The target is a protein kinase domain-containing protein from the Pentapetalae, a group of flowering plants, and the sequence used may be just one domain of it. The site spans helices and adjoining loops, where nonpolar side chains lie among glutamates, lysines and serines.

Target sequence: MDTYSFGVVLIELVTGKEAVYKQDGEEVLLAEAVFSAMEGGNVEAKLGCLIEPNLQAKNKMEFALCIIKLSLACLLQEPESRPSMAEVVSSLLKIQLDVQRSEPFFWNGFV

The starting binder is a nanobody (VHH): QVQLQESGGGLVQPGGSLRLSCAASGRTFSDYDMSWFRQAPGKEREFVATARWSDGRTFYADSVQGRFTVSRDNAKNTVYLQMNSLKPEDTAVYYCAIGPFGGREFLYDYWGQGTQVTVSS

Structure prediction before any mutation:
Amino acid sequence: MDTYSFGVVLIELVTGKEAVYKQDGEEVLLAEAVFSAMEGGNVEAKLGCLIEPNLQAKNKMEFALCIIKLSLACLLQEPESRPSMAEVVSSLLKIQLDVQRSEPFFWNGFV
Amino acid sequence: QVQLQESGGGLVQPGGSLRLSCAASGRTFSDYDMSWFRQAPGKEREFVATARWSDGRTFYADSVQGRFTVSRDNAKNTVYLQMNSLKPEDTAVYYCAIGPFGGREFLYDYWGQGTQVTVSS
Repeated sequence: MDTYSFGVVLIELVTGKEAVYKQDGEEVLLAEAVFSAMEGGNVEAKLGCLIEPNLQAKNKMEFALCIIKLSLACLLQEPESRPSMAEVVSSLLKIQLDVQRSEPFFWNGFV
Repeated sequence: QVQLQESGGGLVQPGGSLRLSCAASGRTFSDYDMSWFRQAPGKEREFVATARWSDGRTFYADSVQGRFTVSRDNAKNTVYLQMNSLKPEDTAVYYCAIGPFGGREFLYDYWGQGTQVTVSS
């Protein structure tokens, strides 16, 4: 699995949406919608419309934002700007460690 | 608490050199990208240079290629920007930024307060 394909999987998981989905009768490219939300104003409101509702609980929202940033890094248009899979794994481990230190109950829920 | 502190800015004549430093504290950043951005008055903040953690590669904006050199010292948790052949258009506030992935501004988790660089006669 290459980095771009992994980015698609991550962004679909965090949003609960498909890479191409319909909204108000129009096809929407999920990655473009999320890029737009992160680069424009009202980031919290826009992400609230995109992130899977079950991940928007206070103790999970920080995790969702970290995963969103990782997924968007994997989906950068220039392939040379994308992280390697080794960098992706390192970032996932950093996210896991940060959540364990901040929200021990959250990780106990995965055991 | 993570803090980034830039230093080394100042006033310099065209053609001169400056070396910026950004010391990070509060956690180790050896597996993070360390980058420089700058913002001139009335303009949007722009990318300058990055030092990647994973492979040691460096990348530069076209406007500084060949004149600026970014480097890092993981033992000191510090990123540097050597600026040579400075031009008036290099006048800006320079910010260091640290994140797991370089590129777009939203990918950086930590930002310094900035240091002023002024290039004028």

Numbering runs sequentially along each chain and follows no antibody scheme. All structures and binding outcomes here come from computation, not measurement. Each design mutates the baseline, the best binder so far.

## Design 1: Y32→R/D109→S

The binder's Y32, in CDR1, rests against target K94, while D109, in CDR3, forms a salt bridge with target K69. After Y32→R/D109→S, the predicted affinity is lower, and no reliable pose emerges. A positive charge beside one lysine and a lost partner for the other could each be responsible.

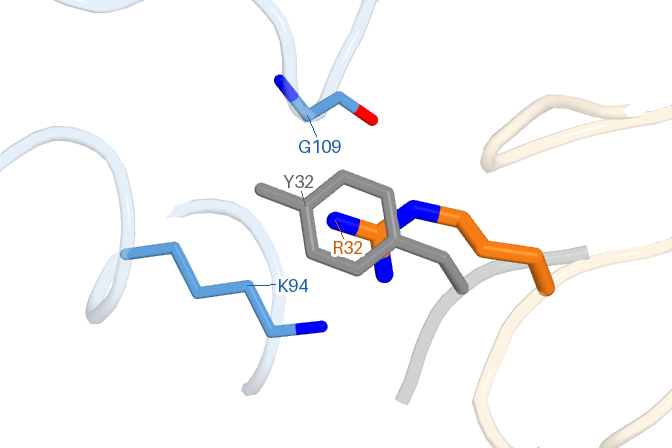
Y32→R near target K94, with the old side chain gray, the new one orange and target residues blue. Each close-up shows one of several predicted models, with close polar atoms joined by dashes; the text counts only contacts that most of the models share.

## Design 2: L107→V

L107, in CDR3, lies against target K69 and A73. With L107→V in place, the binder is predicted to underperform the baseline. Valine only grazes A73 and the pose shifts, separating binder R52 from target E87 and binder F106 from target E39. The shorter side chain probably cannot reach far enough to seat the loop.

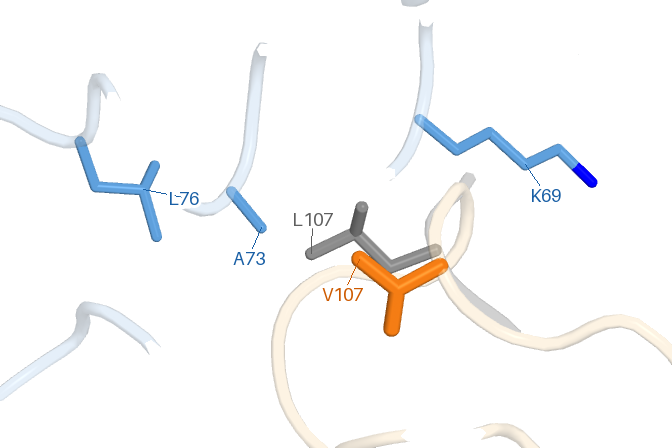
L107→V with target K69, A73 and L76.

## Design 3: R27→K

R27, in CDR1, pairs with target D98 and lies near the like-charged target R101. The computed effect of R27→K on binding is about neutral. Lysine reproduces both the attraction and the repulsion, so either cation seems to serve.

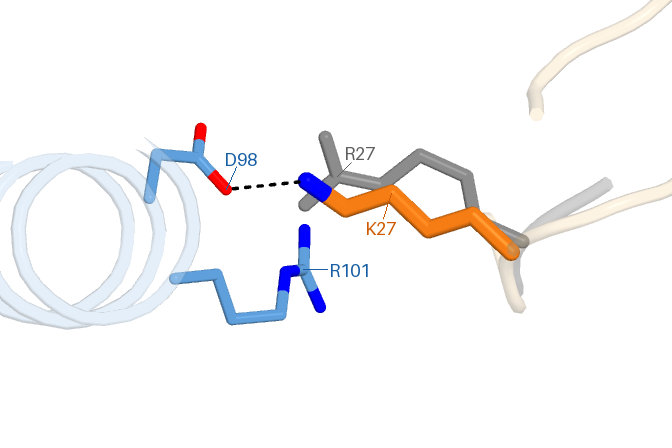
R27→K with target D98 and R101.

## Design 4: R104→Y/L107→W

In CDR3, R104 forms a salt bridge with target E39, and L107 touches target K69 and A73. With R104→Y/L107→W, the binder is expected to rank alongside the baseline.

Tyrosine lies against target F35 and E39. Tryptophan keeps leucine's contacts, reaches target L76 and hydrogen-bonds to the K69 backbone. These gains may be offset by the lost salt bridges of binder R104 and D31, and by binder F106 leaving E39.

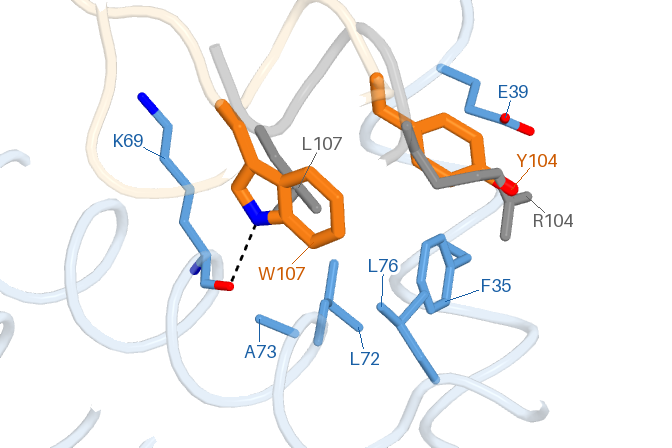
R104→Y/L107→W with target F35, E39, K69, A73 and L76.

## Design 5: Y32→W/S54→N/F106→W

Y32 contacts target K94, S54 in CDR2 hydrogen-bonds to target E87, and F106 in CDR3 covers target F35, M38, E39 and L72. For the binder carrying Y32→W/S54→N/F106→W, association is predicted to be disfavored relative to the baseline. Its placement is uncertain. All three side chains grow, so crowding is plausible, but no single mutation can be blamed.

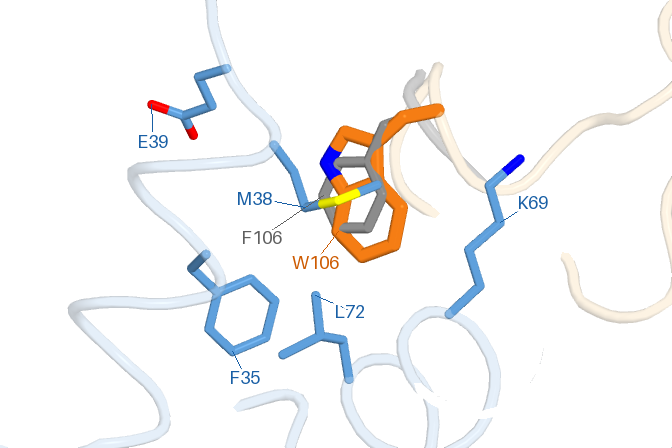
F106→W with target F35, M38, E39 and L72.

## Design 6: D33→Y/W53→K

D33, in CDR1, holds a negative charge close to target E87, and W53, in CDR2, lies over target E87 and S90. After D33→Y/W53→K, the predicted affinity is much higher, and this becomes the baseline.

Tyrosine both rests on E87 and hydrogen-bonds to it, while lysine touches E87 alone. Binder F59 also gains contact with target E78. Removing an acid and adding a base beside a glutamate probably relieves repulsion, though the two contributions cannot be separated.

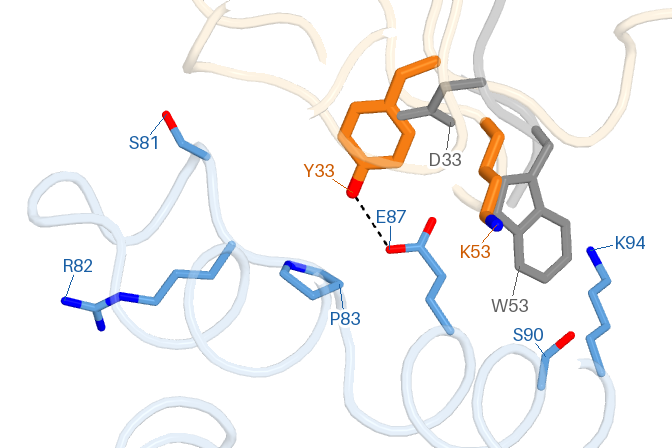
D33→Y/W53→K with target P83, E87 and S90.

## Design 7: Y33→L/G102→H/F106→L

Y33 hydrogen-bonds to target E87, G102 in CDR3 brushes target L76 and S81, and F106 covers the patch around target M38. With Y33→L/G102→H/F106→L in place, the binder is predicted to underperform the baseline by a wide margin. No dependable pose is found. Losing the hydroxyl, shrinking the cover on the patch and adding bulk at the glycine are all possible causes.

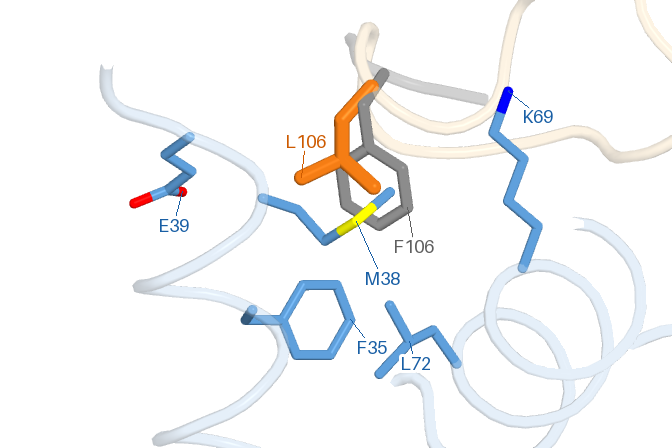
F106→L with target F35, M38 and L72.

## Design 8: Y33→D/S54→L/R104→F

Y33 and S54 both hydrogen-bond to target E87, while R104 pairs with target E39 and touches target F35 and L76. The computed effect of Y33→D/S54→L/R104→F on binding is strongly negative, and the pose is unresolved. The set removes three polar partners of target glutamates and returns an acid to position 33, which likely spoils the electrostatic match.

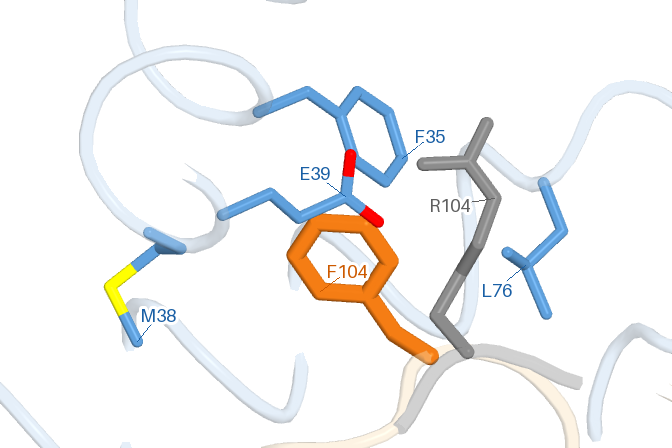
R104→F, laid onto the baseline's pose, with target F35, E39 and L76.

## Design 9: G102→S

G102 makes only glancing contact with target L76 and S81. With G102→S, the binder is expected to rank about level with the baseline. Serine touches them just as lightly, suggesting room for a small side chain. Binder R52 loses its hydrogen bond to the target E80 backbone, and binder K53 leaves target E87, at no apparent cost.

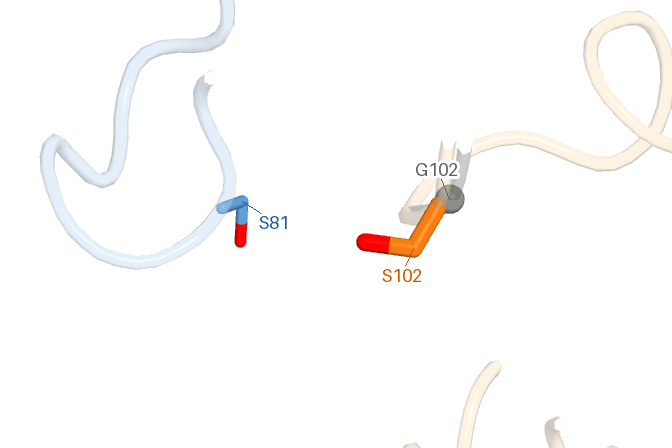
G102→S with target S81.

## Design 10: R52→M

R52, in CDR2, forms a salt bridge with target E87 and hydrogen-bonds to the backbone of target E80 and R82. For the binder carrying R52→M, predicted association is favored over the baseline, which it replaces.

Methionine settles against target S81, and binder R57 takes over the bonds to E87 and R82. A neighbor thus supplies the charge, perhaps from a better angle, while position 52 provides nonpolar contact.

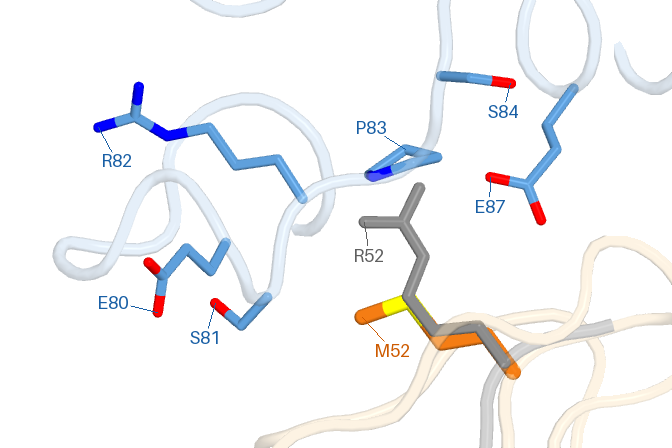
R52→M with target E80, S81, R82 and E87.

## Design 11: F59→T

F59, in CDR2, lies along target loop residue E78 and nearby E80 and S81. After F59→T, the predicted affinity is essentially the same. Threonine retains only the E80 contact, so the ring's wider reach over this polar surface seems to add little. The baseline keeps F59.

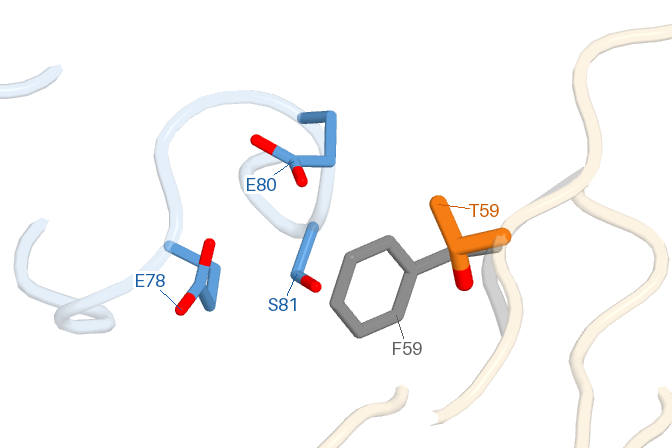
F59→T with target E78, E80 and S81.

## Design 12: F59→P/F101→L/D109→G

F59 touches target E78, E80 and S81, and F101, in CDR3, sits against target L70, A73 and P83. D109 now has no persistent partner. With F59→P/F101→L/D109→G in place, the binder is predicted to fall far short of the baseline, and no trustworthy pose results. Leucine may underfill the ring's nonpolar site, but proline and glycine could equally disturb the binder's backbone.

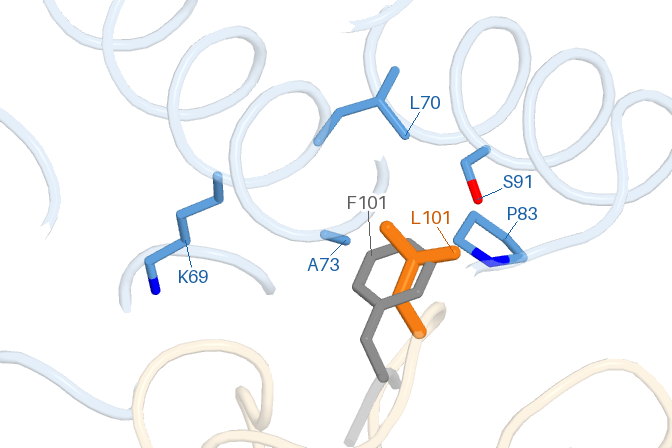
F101→L with target L70, A73 and P83.

## Design 13: K53→Y/F106→W/Y108→M

K53 touches target E87, F106 covers target F35, M38, E39 and L72, and Y108 in CDR3 makes no lasting contact. The computed effect of K53→Y/F106→W/Y108→M on binding is positive, and all three are carried forward.

Y53 lies over target E87 and S90 and hydrogen-bonds with both. W106 trades E39 for target K69, bonding to it through the binder's backbone, while M108 has no steady partner. Binder D31 and Y32 gain contacts with target K94, and binder Y33 with target P83, although binder R104 leaves F35. The richer network plausibly explains the gain. F106→W also appears in design 5, so its accompanying residues evidently matter.

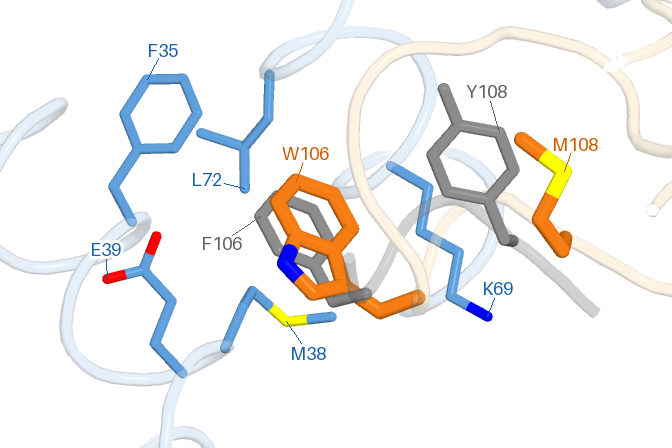
F106→W/Y108→M with target F35, M38, K69 and L72.

## Design 14: S54→N

S54 hydrogen-bonds to target S84 and E87. With S54→N, the binder is expected to rank on a level with the baseline, which keeps serine. Asparagine gives up the side-chain bond to E87 but retains the backbone bond and the link to S84. Either small polar residue appears adequate.

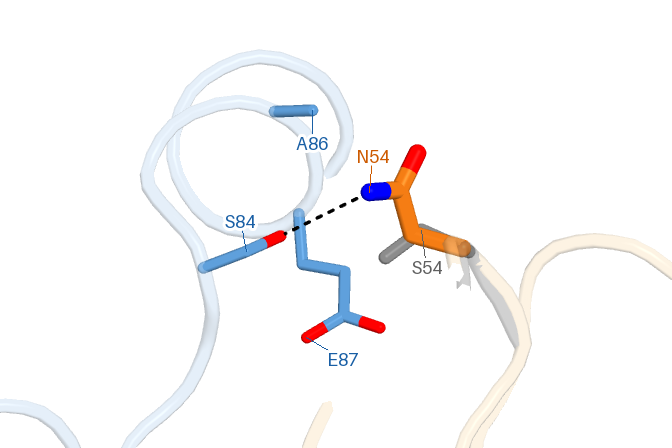
S54→N with target S84, A86 and E87.

## Design 15: M52→Q/Y53→H

M52 rests on target S81, and Y53 bonds to target E87 and S90. For the binder carrying M52→Q/Y53→H, association is predicted to be less favorable than for the baseline.

Glutamine bonds to the target E80 backbone, but histidine merely touches E87. Binder Y32, Y33 and S54 lose contacts with target K94, P83 and S84, respectively. One new hydrogen bond probably cannot repay this wider loosening.

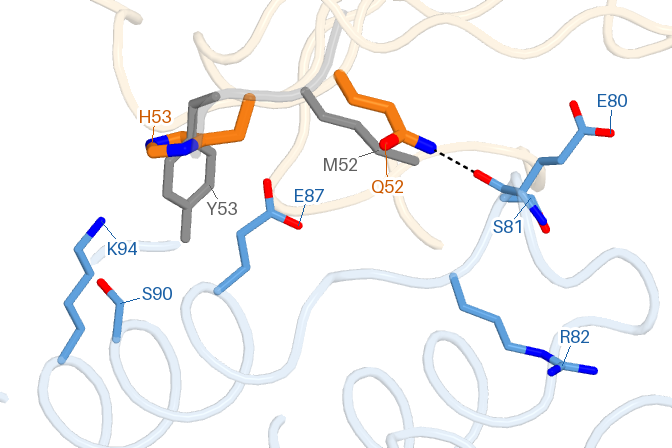
M52→Q/Y53→H with target E80, S81, E87 and S90.

## Design 16: S54→R/F59→Y/W106→D

S54 bonds to target S84 and E87, F59 lies beside target E80, and W106 covers target F35, M38, K69 and L72. After S54→R/F59→Y/W106→D, the predicted affinity is much lower, with no well-defined pose. An aspartate on a largely nonpolar patch near target E39 is a likely liability, though arginine may also crowd position 54.

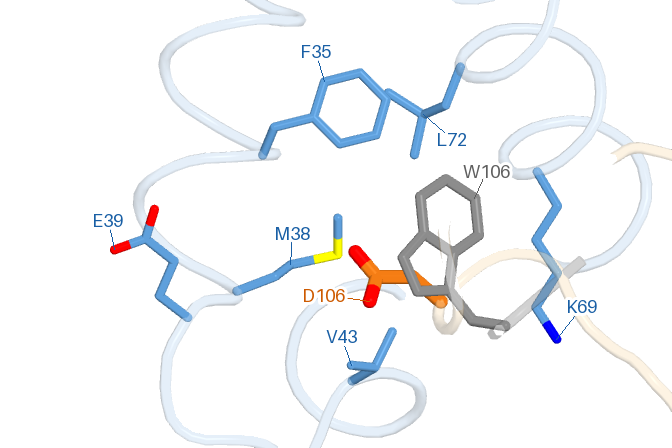
W106→D with target F35, M38, E39 and L72.

## Design 17: D31→N/D55→S/F101→I

D31, in CDR1, forms a salt bridge with target K94, D55 in CDR2 lies near the like-charged target E87, and F101 contacts target L70, A73, P83 and S91. With D31→N/D55→S/F101→I in place, the binder is predicted to trail the baseline badly. It cannot be placed reliably. Any relief from removing D55 may be outweighed by losing the salt bridge, the ring or both.

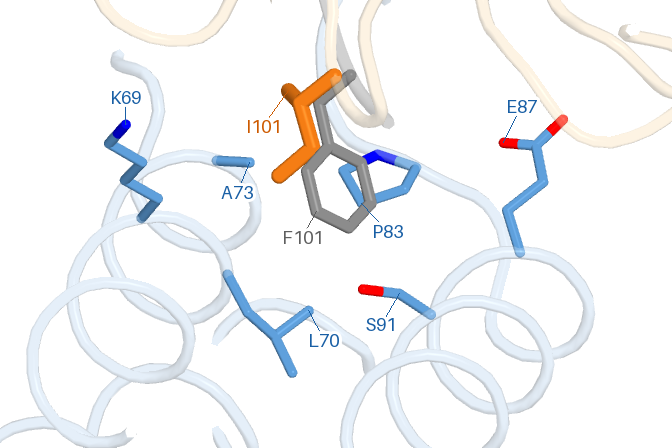
F101→I, laid onto the baseline's pose, with target L70, A73, P83 and S91.

## What the target wants

The best binder is design 13, which carries D33→Y/R52→M/W53→Y/F106→W/Y108→M relative to the start. Its modelled interface is well defined, and its predicted binding is far stronger than the starting nanobody's.

Final sequence: QVQLQESGGGLVQPGGSLRLSCAASGRTFSDYYMSWFRQAPGKEREFVATAMYSDGRTFYADSVQGRFTVSRDNAKNTVYLQMNSLKPEDTAVYYCAIGPFGGREWLMDYWGQGTQVTVSS

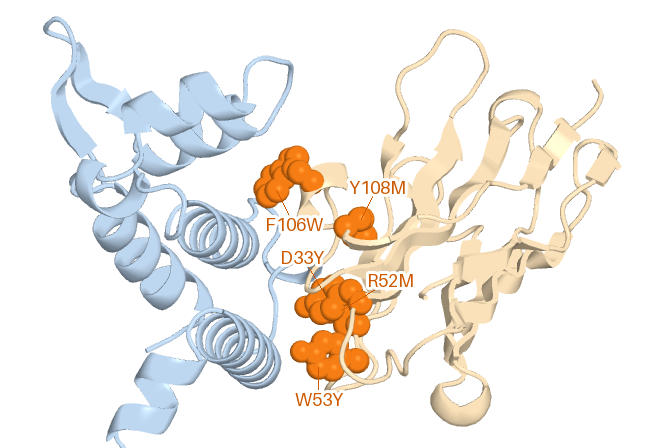
The final complex, with the target pale blue, the binder pale orange and side chains that differ from the start as orange spheres.

The predictions favor surrounding target E87 with hydrogen-bonding partners: binder Y33 and Y53, a small polar residue at 54, and R57 for charge, with methionine at 52 against target S81. They also favor large hydrophobic residues in CDR3: F101 against target L70, A73 and P83, an aromatic at 106 over target F35, M38 and L72, and leucine or possibly tryptophan at 107. At the flanks, binder D31 and Y32 meet target K94, and R104 pairs with target E39. Binder positions 27, 59 and 102 tolerate lysine, threonine and serine, respectively.

The predictions disfavor shortening residue 107 to valine. They also argue against an acid at 33 or 106 and against trading the rings at 101 or 106 for aliphatic side chains, although those warnings rest on mutations made in combination.